The target was an Rx N-terminal domain-containing protein from an uncultured Caudovirales phage, possibly represented here by a single domain. Its binding site was almost entirely helical, and the binder was an antibody Fv. All structures and outcomes were computed, and none was measured.

Target sequence: MTPELQKYYEERFSMMGTIGWRELMEDVDTMINSLNNLAVIANESELQFKKGELSILNWLKSLKDASERAFEDLS

Starting design: VH: QVQLKQSGPGLVQPGGSLSITCTVSGFKRNNDIAHWVRQSPGKGLEWLGVIFVEDEAVYNTPFTSRLSINKDNSKSQVFFKMNSLQSNDTAIYYCARGKYPPSIYFSYWGQGTLVTVSA VL: DIQMTQSPVILSVSPGERVSFSCRASQSVDNDLHWYQQRTNGSPRLLIKYATRSVSGIPSRFSGSGSGTDFTLSINSVESEDIADYYCQQDNRLPFTFGAGTKLELK

Here is the predicted structure of the unmutated complex.
């Protein structure tokens, strides 16, 4: 692992180790819960759009775990 | 290798204060996160609070008024202070931390500090 | 607060048997669920992180499964050194919470 790549992950971990990150992830949970209301889905196109939105929000939620895994694999 | 070493056991009078120092060794960074967890027969393992990278502490709600967590990065020490102890605060108190700042799976634990609040 | 419910309270098994520990969260914690072992007079020891991921130095007989609200820790062949209490813990939401534990004992 290059020094530049190591610094990249260390700065990401530092950012995610703040209370601001925890608060952002709680906001993301609220958005996910709002999108999981099946009663308001009118058709297949709307369902696919909401699945796309959920996919990106879940990606954000996974950054902690995924970054740890990537850093350990490169080390 | 990483070690968390806690200051020794305490006997506290009802209404008294508890102070525990956790000294961290084996890490290259001096500004990492530390958590405090206690274990008692009545409530089992109970998370008490954390001090984040930016020196901001967050406490479990029942402890907000009487718990203070601080750190001194230059000495690799984290300080736990709790006031107004009562008999149900009798427990083993642990400092703990994960491998990375955002990690809230506790890879490293101190040896524990037995705190007894006399009746 | 997210309540973590472990069952059963006590598991009694013979050496070599497969054993499973159950942990249920009162709401989804995604994969933010971790398992610990605690032997008598010891500090907790991390066994499994993120529900299913192995931890360096932990015997391969330990494994984890589940996501969301229902989680399982398994030992595929129990050894005498596995006599201990086992706890699950979530970090999805503040405050972070632990289950009440399951005691493993040998018959």
């Amino acid at each position: 692992m290059t020094p530049e790549l190591q610094k990249y992950y260390e700065e990401r971990f530092s950012m995610m180790g703040t209370i601001g990150w925890r608060e952002l992830m709680e906001d993301v949970d609220t958005m996910i819960n709002s999108l999981n209301n099946l009663a308001v889905i009118a058709n297949e196109s709307e369902l696919q759009f909401k699945k796309g939105e959920l996919s990106i929000l879940n990606w954000l939620k996974s950054l902690k775990d995924a970054s740890e895994r990537a850093f350990e694999d490169l080390s | 290798q990483v070690q968390l070493k806690q200051s020794g056991p305490g006997l506290v009078q009802p209404g008294g204060s508890l102070s525990i120092t956790c000294t961290v060794s084996g890490f290259k960074r001096n500004n990492d996160i530390a958590h405090w967890v206690r274990q008692s027969p009545g409530k089992g393992l109970e998370w008490l609070g954390v001090i984040f990278v930016e020196d901001e502490a967050v406490y479990n709600t029942p402890f907000t008024s009487r718990l203070s967590i601080n750190k001194d990065n230059s000495k690799s020490q984290v300080f736990f202070k709790m006031n107004s102890l009562q008999s149900n605060d009798t427990a083993i108190y642990y400092c703990a931390r994960g491998k990375y700042p955002p990690s809230i799976y506790f890879s490293y634990w101190g040896q524990g500090t037995l705190v007894t609040v006399s009746a | 607060d997210i309540q973590m419910t472990q069952s059963p309270v006590i598991l009694s098994v013979s050496p070599g048997e497969r054993v499973s520990f159950s942990c249920r969260a009162s709401q989804s914690v995604d994969n933010d669920l971790h398992w610990y072992q605690q032997r008598t007079n010891g500090s907790p020891r991390l066994l499994i992180k993120y529900a299913t991921r192995s931890v360096s130095g932990i015997p391969s007989r330990f494994s984890g499964s589940g996501s969301g609200t229902d989680f399982t820790l398994s030992i595929n062949s129990v050894e005498s050194e596995d006599i201990a209490d086992y706890y699950c813990q979530q970090d999805n939401r503040l405050p972070f919470t632990f289950g009440a534990g399951t005691k493993l004992e040998l018959k």

Numbering runs sequentially along each chain. Binder residues are marked heavy or light, and unmarked residues belong to the target. One part of the site ran from Q6 to N33 and included the nonpolar F13, M16, G17 and I19. The other, from K61 to E72, was rich in charged side chains. Each trial made one replacement in the running best, initially the starting design.

## Trial 1: heavy S103R

Heavy S103, in CDR-H3, formed a hydrogen bond with E68. Against the running best, the S103R variant lost heavily on predicted affinity. It could not be placed reliably on the target, so its contacts were unknown. Although arginine complements glutamate in charge, it may have been too large for a space that suited serine.

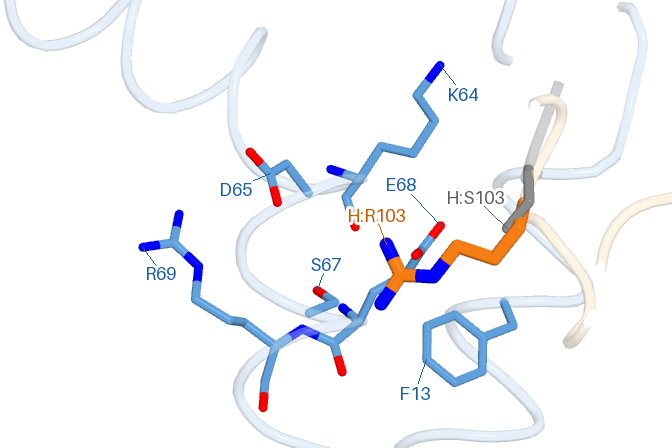
Heavy S103R laid onto the earlier pose near K64, D65 and E68, with the old side chain gray, the new one orange and target residues blue. The close-ups each come from a single predicted structure, whose polar contacts are dashed; the text goes by what most predictions agree on, which may be fewer bonds.

## Trial 2: heavy P101E

Heavy P101, also in CDR-H3, rested against F13. With glutamate there, the binder was predicted to bind far less readily, and no dependable pose emerged. A charge makes a poor partner for an aromatic face, and removing proline may also have loosened the loop.

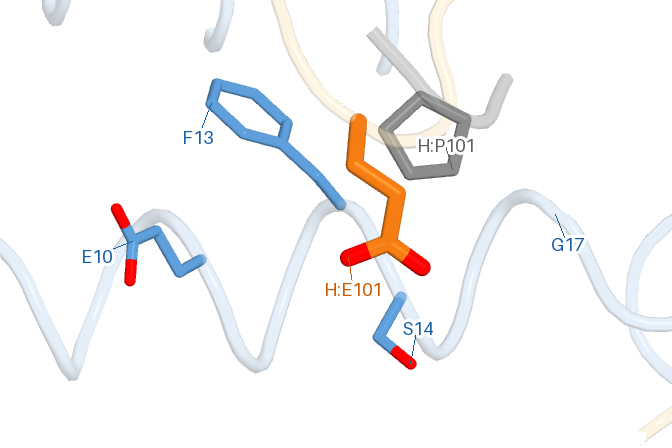
Heavy P101E with E10, F13, S14 and G17.

## Trial 3: heavy P102E

The neighbouring heavy P102 lay against F13, M16 and K64. Its replacement by glutamate was predicted to reduce binding sharply. The variant's position on the target was uncertain. Any attraction to K64 was probably outweighed by the cost of putting a carboxylate against two nonpolar side chains.

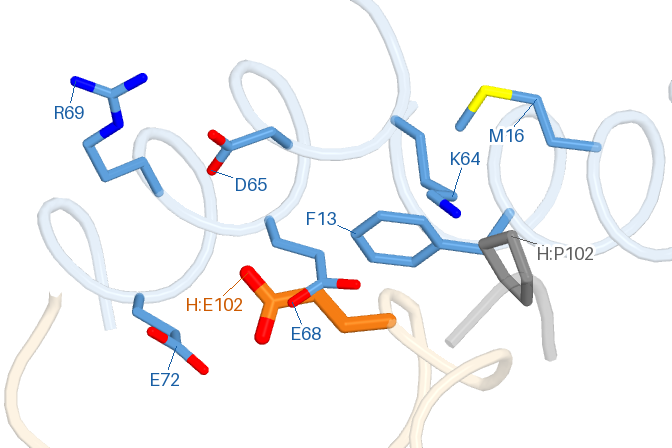
Heavy P102E superimposed on the earlier pose, with F13, M16, K64 and E68.

## Trial 4: heavy R29K

Heavy R29, in CDR-H1, only grazed E10. On replacement with lysine, modelled binding held steady. The lysine made the same marginal contact, while heavy E56 came to touch I19. Exchanging one positive residue for another at the periphery apparently mattered little, and the running best was unchanged.

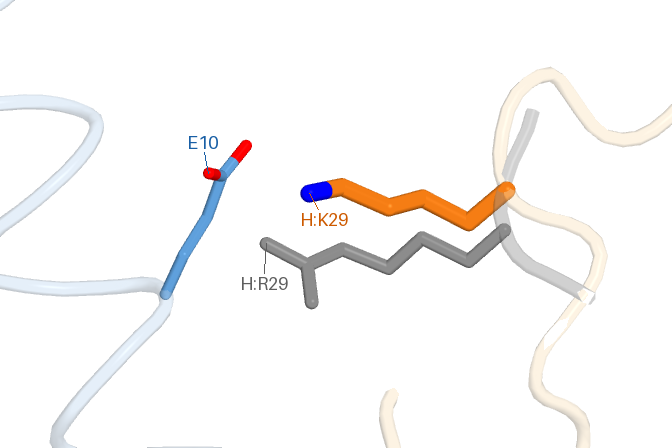
Heavy R29K beside E10.

## Trial 5: light F96L

Light F96, in CDR-L3, packed against R22. In the prediction, F96L looked like neither a gain nor a loss, and it was not retained. The leucine had no persistent target contact, and the backbone hydrogen bond from light N92 to R22 disappeared too. Both interactions therefore seemed dispensable.

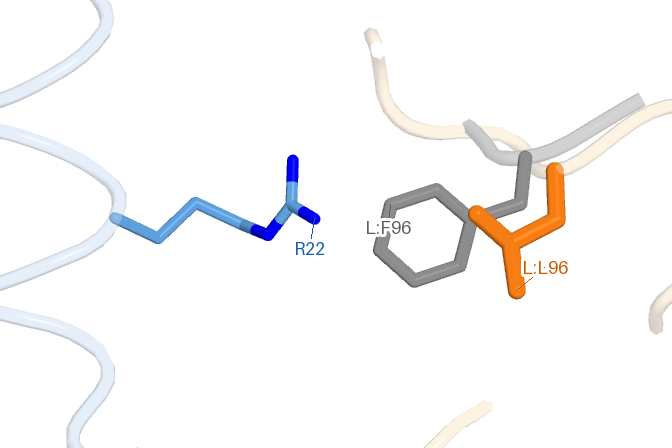
Light F96L beside R22.

## Trial 6: light R53K

Light R53, in CDR-L2, formed a salt bridge with D65 and lay against the like-charged R69. The computed verdict on R53K was, in a word, worse. Lysine remained near R69 but lost the bridge to D65. The light N31 hydrogen bond to D65 and the light D30 salt bridge to K61 also went. Positive charge alone was evidently insufficient, perhaps because the longer, forked arginine could reach D65 while stacking on R69.

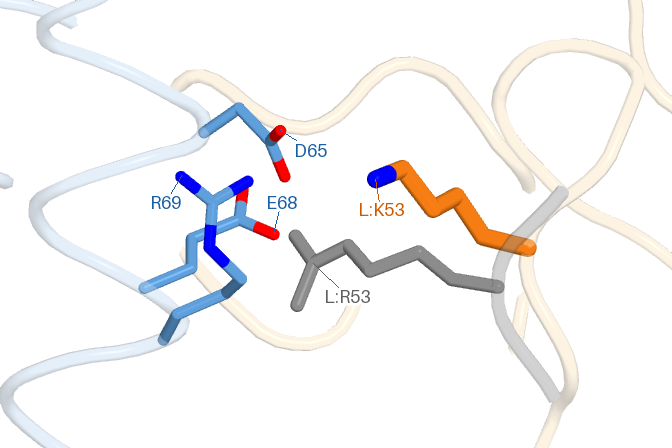
Light R53K with D65, E68 and R69.

## Trial 7: heavy Y105I

Heavy Y105, in CDR-H3, both packed against E68 and hydrogen-bonded to it. The Y105I variant fell behind the running best in predicted affinity. Isoleucine scarcely reached E68, and the salt bridge between heavy K99 and E72 was lost. The position probably needed the reach and hydrogen-bond donor that tyrosine supplied.

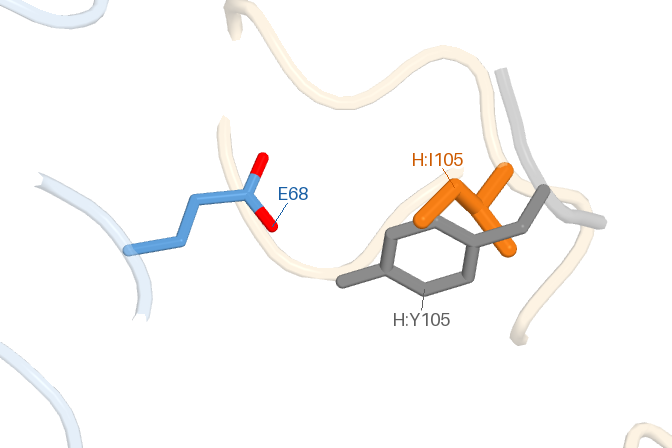
Heavy Y105I beside E68.

## Trial 8: light D91F

Light D91, in CDR-L3, made a salt bridge with K64 and a backbone hydrogen bond with R22. With phenylalanine in its place, the binder was expected to bind much less readily. No trustworthy arrangement of the complex was obtained. Removing the counter-charge to K64 and inserting a bulky ring could each have contributed.

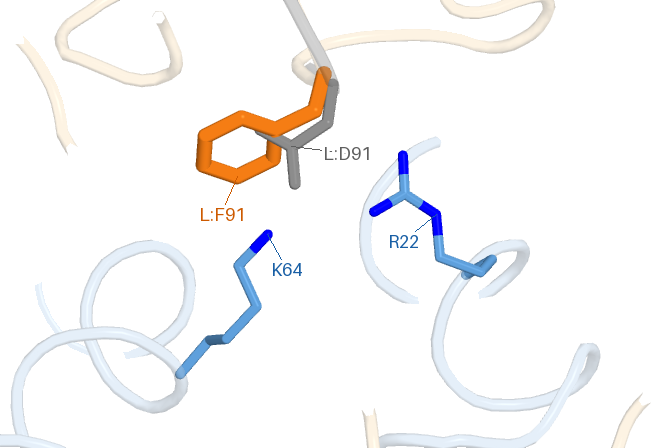
Light D91F overlaid on the earlier pose, with R22 and K64.

## Trial 9: heavy Y100L

Heavy Y100, in CDR-H3, contacted F13, E68, F71 and E72, and hydrogen-bonded to the last of these. Leucine here was predicted to reduce binding. It still touched F13, E68 and F71, but E72 lost both the tyrosine and its salt bridge with heavy K99. Nonpolar packing thus seemed to be only part of the role, with the hydroxyl helping to secure E72.

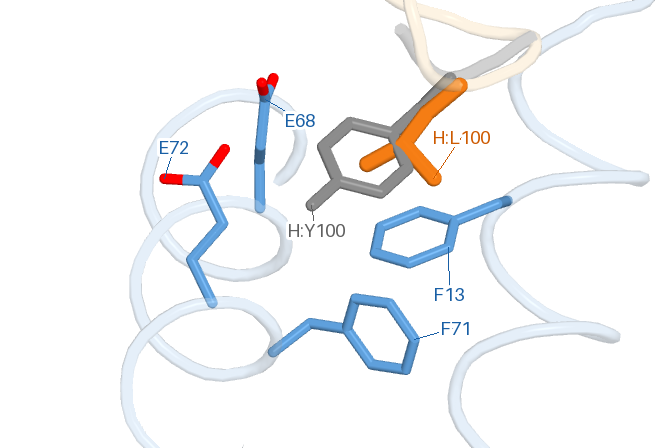
Heavy Y100L among F13, E68, F71 and E72.

## Trial 10: light N92P

Light N92, in CDR-L3, hydrogen-bonded to R22 through its backbone. With proline there, binding stayed about level in the model, and the running best stood. Proline only brushed R22. Heavy R29 gained a salt bridge with E11, and heavy E54 and heavy E56 packed against I19. Meanwhile heavy S103 lost its bond to E68, and light D30 lost both its bridge to K61 and its unfavourable proximity to D29. These shifts may have cancelled out.

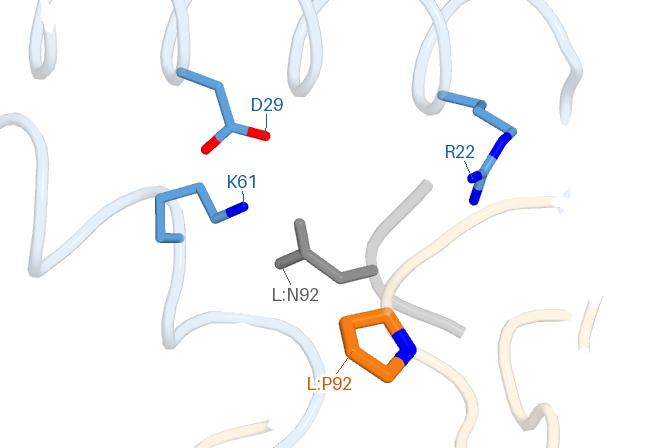
Light N92P with R22, D29 and K61.

## Trial 11: heavy P102W

Heavy P102, which contacted F13, M16 and K64, was next replaced by tryptophan. By prediction, this was a step backward. The indole kept F13 and hydrogen-bonded to E68, but gave up M16 and K64. Heavy F52 gained contact with G17 and light D32 bridged to K64, whereas heavy V53 left G17 and heavy E54 lost its bond to the I19 backbone. Together with P102E, this suggested a space suited to a compact, nonpolar ring.

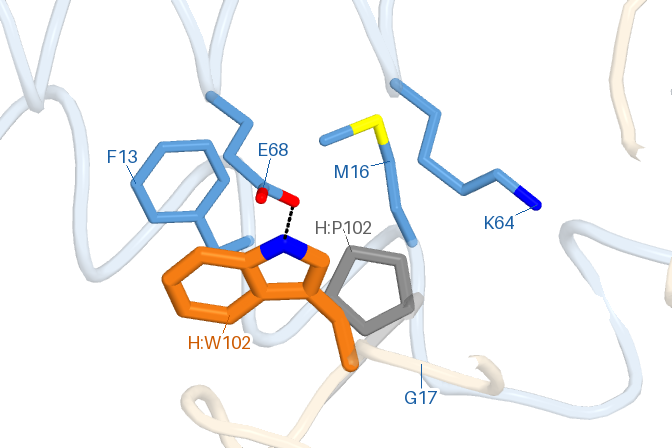
Heavy P102W with F13, M16, G17, K64 and E68.

## Trial 12: heavy Y105D

Heavy Y105, the packing and hydrogen-bonding partner of E68, was now replaced by aspartate. The predicted result was worse binding. Aspartate put a negative charge next to E68, and the bridge from heavy K99 to E72 again disappeared. Repulsion may have contributed, but since neutral isoleucine had also cost binding, loss of the tyrosine was the likelier common cause.

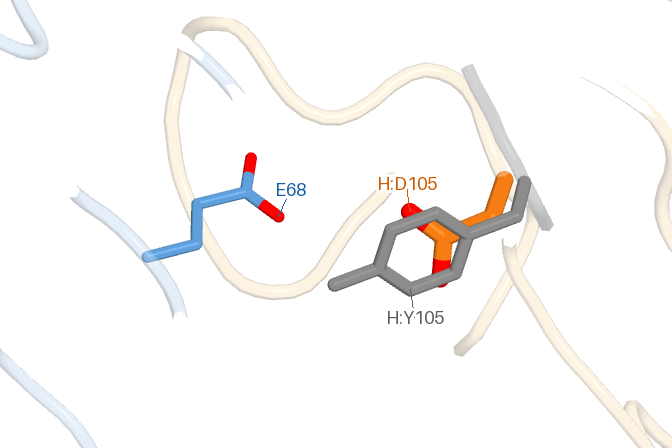
Heavy Y105D beside E68.

## Trial 13: heavy I33N

Heavy I33, in CDR-H1, rested on G17. The I33N variant won on predicted affinity and became the running best. Asparagine hydrogen-bonded to the G17 backbone, heavy P102 gained contact with G17, and heavy E54 packed against I19. Heavy V53 lost its packing and backbone bond with G17, and heavy F52 left R22. Glycine leaves its backbone accessible, so a small amide plausibly suited it better than a branched hydrocarbon.

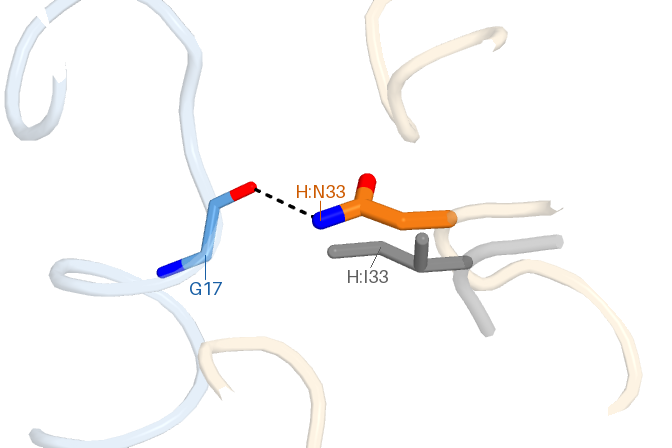
Heavy I33N beside G17.

## Trial 14: light R53L

In the design now carrying heavy N33, light R53 still bridged to D65 and lay against R69. With leucine there, the binder was predicted to bind far less readily. Leucine kept the R69 contact and removed the like-charge pairing, but could not engage D65. As with lysine, loss of that salt bridge was the probable cause, and relieving the repulsion did not compensate.

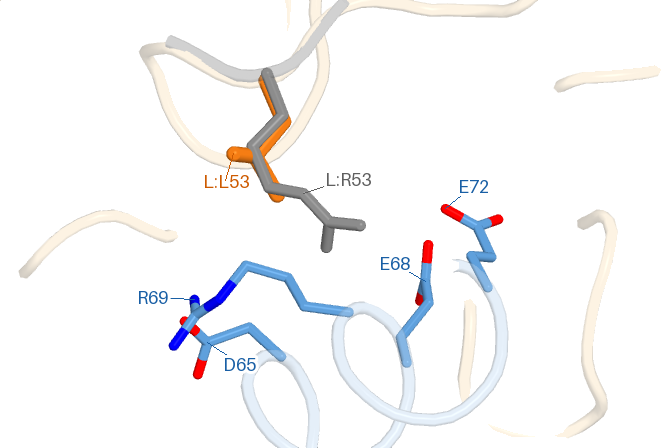
Light R53L with D65, E68, R69 and E72.

## Trial 15: heavy F52Y

Heavy F52, in CDR-H2, packed against T18 and I19. Tyrosine was predicted to enhance binding, and the replacement was carried forward. The new ring touched the same two residues, and no hydrogen bond from its hydroxyl to the target was seen. The contacts therefore did not explain the gain.

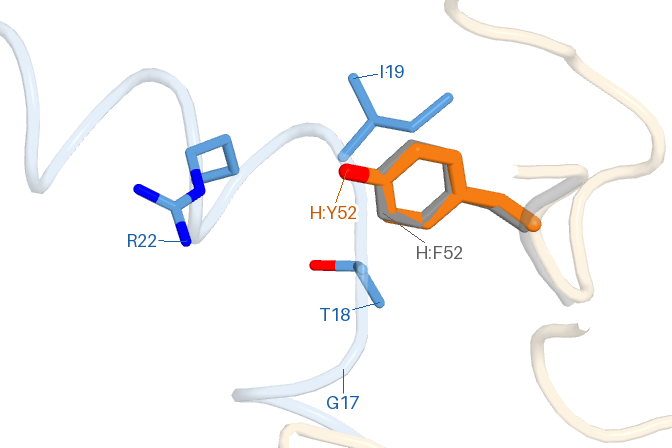
Heavy F52Y with G17, T18, I19 and R22.

## The final design

The best design overall was heavy I33N+F52Y, with the light chain unchanged. Its interface was modelled with confidence, and its predicted binding was far better than that of the starting design.

Final design: VH: QVQLKQSGPGLVQPGGSLSITCTVSGFKRNNDNAHWVRQSPGKGLEWLGVIYVEDEAVYNTPFTSRLSINKDNSKSQVFFKMNSLQSNDTAIYYCARGKYPPSIYFSYWGQGTLVTVSA VL: DIQMTQSPVILSVSPGERVSFSCRASQSVDNDLHWYQQRTNGSPRLLIKYATRSVSGIPSRFSGSGSGTDFTLSINSVESEDIADYYCQQDNRLPFTFGAGTKLELK

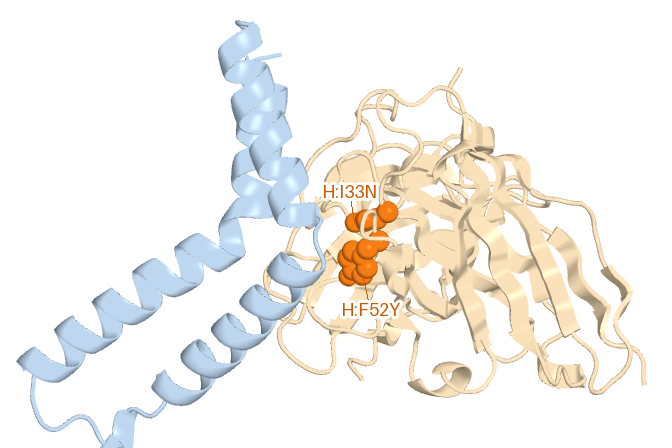
The final complex, with the target pale blue, the binder pale orange and the side chains that differ from the start as orange spheres.

Around F13 and M16, the predictions favoured the compact prolines at heavy 101 and 102, and disfavoured glutamate at either position or tryptophan at heavy 102. Nearby, they preferred asparagine at heavy 33 to bond with the G17 backbone, and tyrosine at heavy 52 against T18 and I19.

Along the charged stretch, they favoured precisely placed polar groups: tyrosines at heavy 100 and 105 for E72 and E68, arginine at light 53 for D65, and aspartate at light 91 for K64. Heavy 29, light 92 and light 96 tolerated the replacements tried. The changes to avoid, by these predictions, were stripping those polar groups away, putting a bulky arginine in place of heavy S103, and assuming that a complementary charge would suffice without the right size and reach.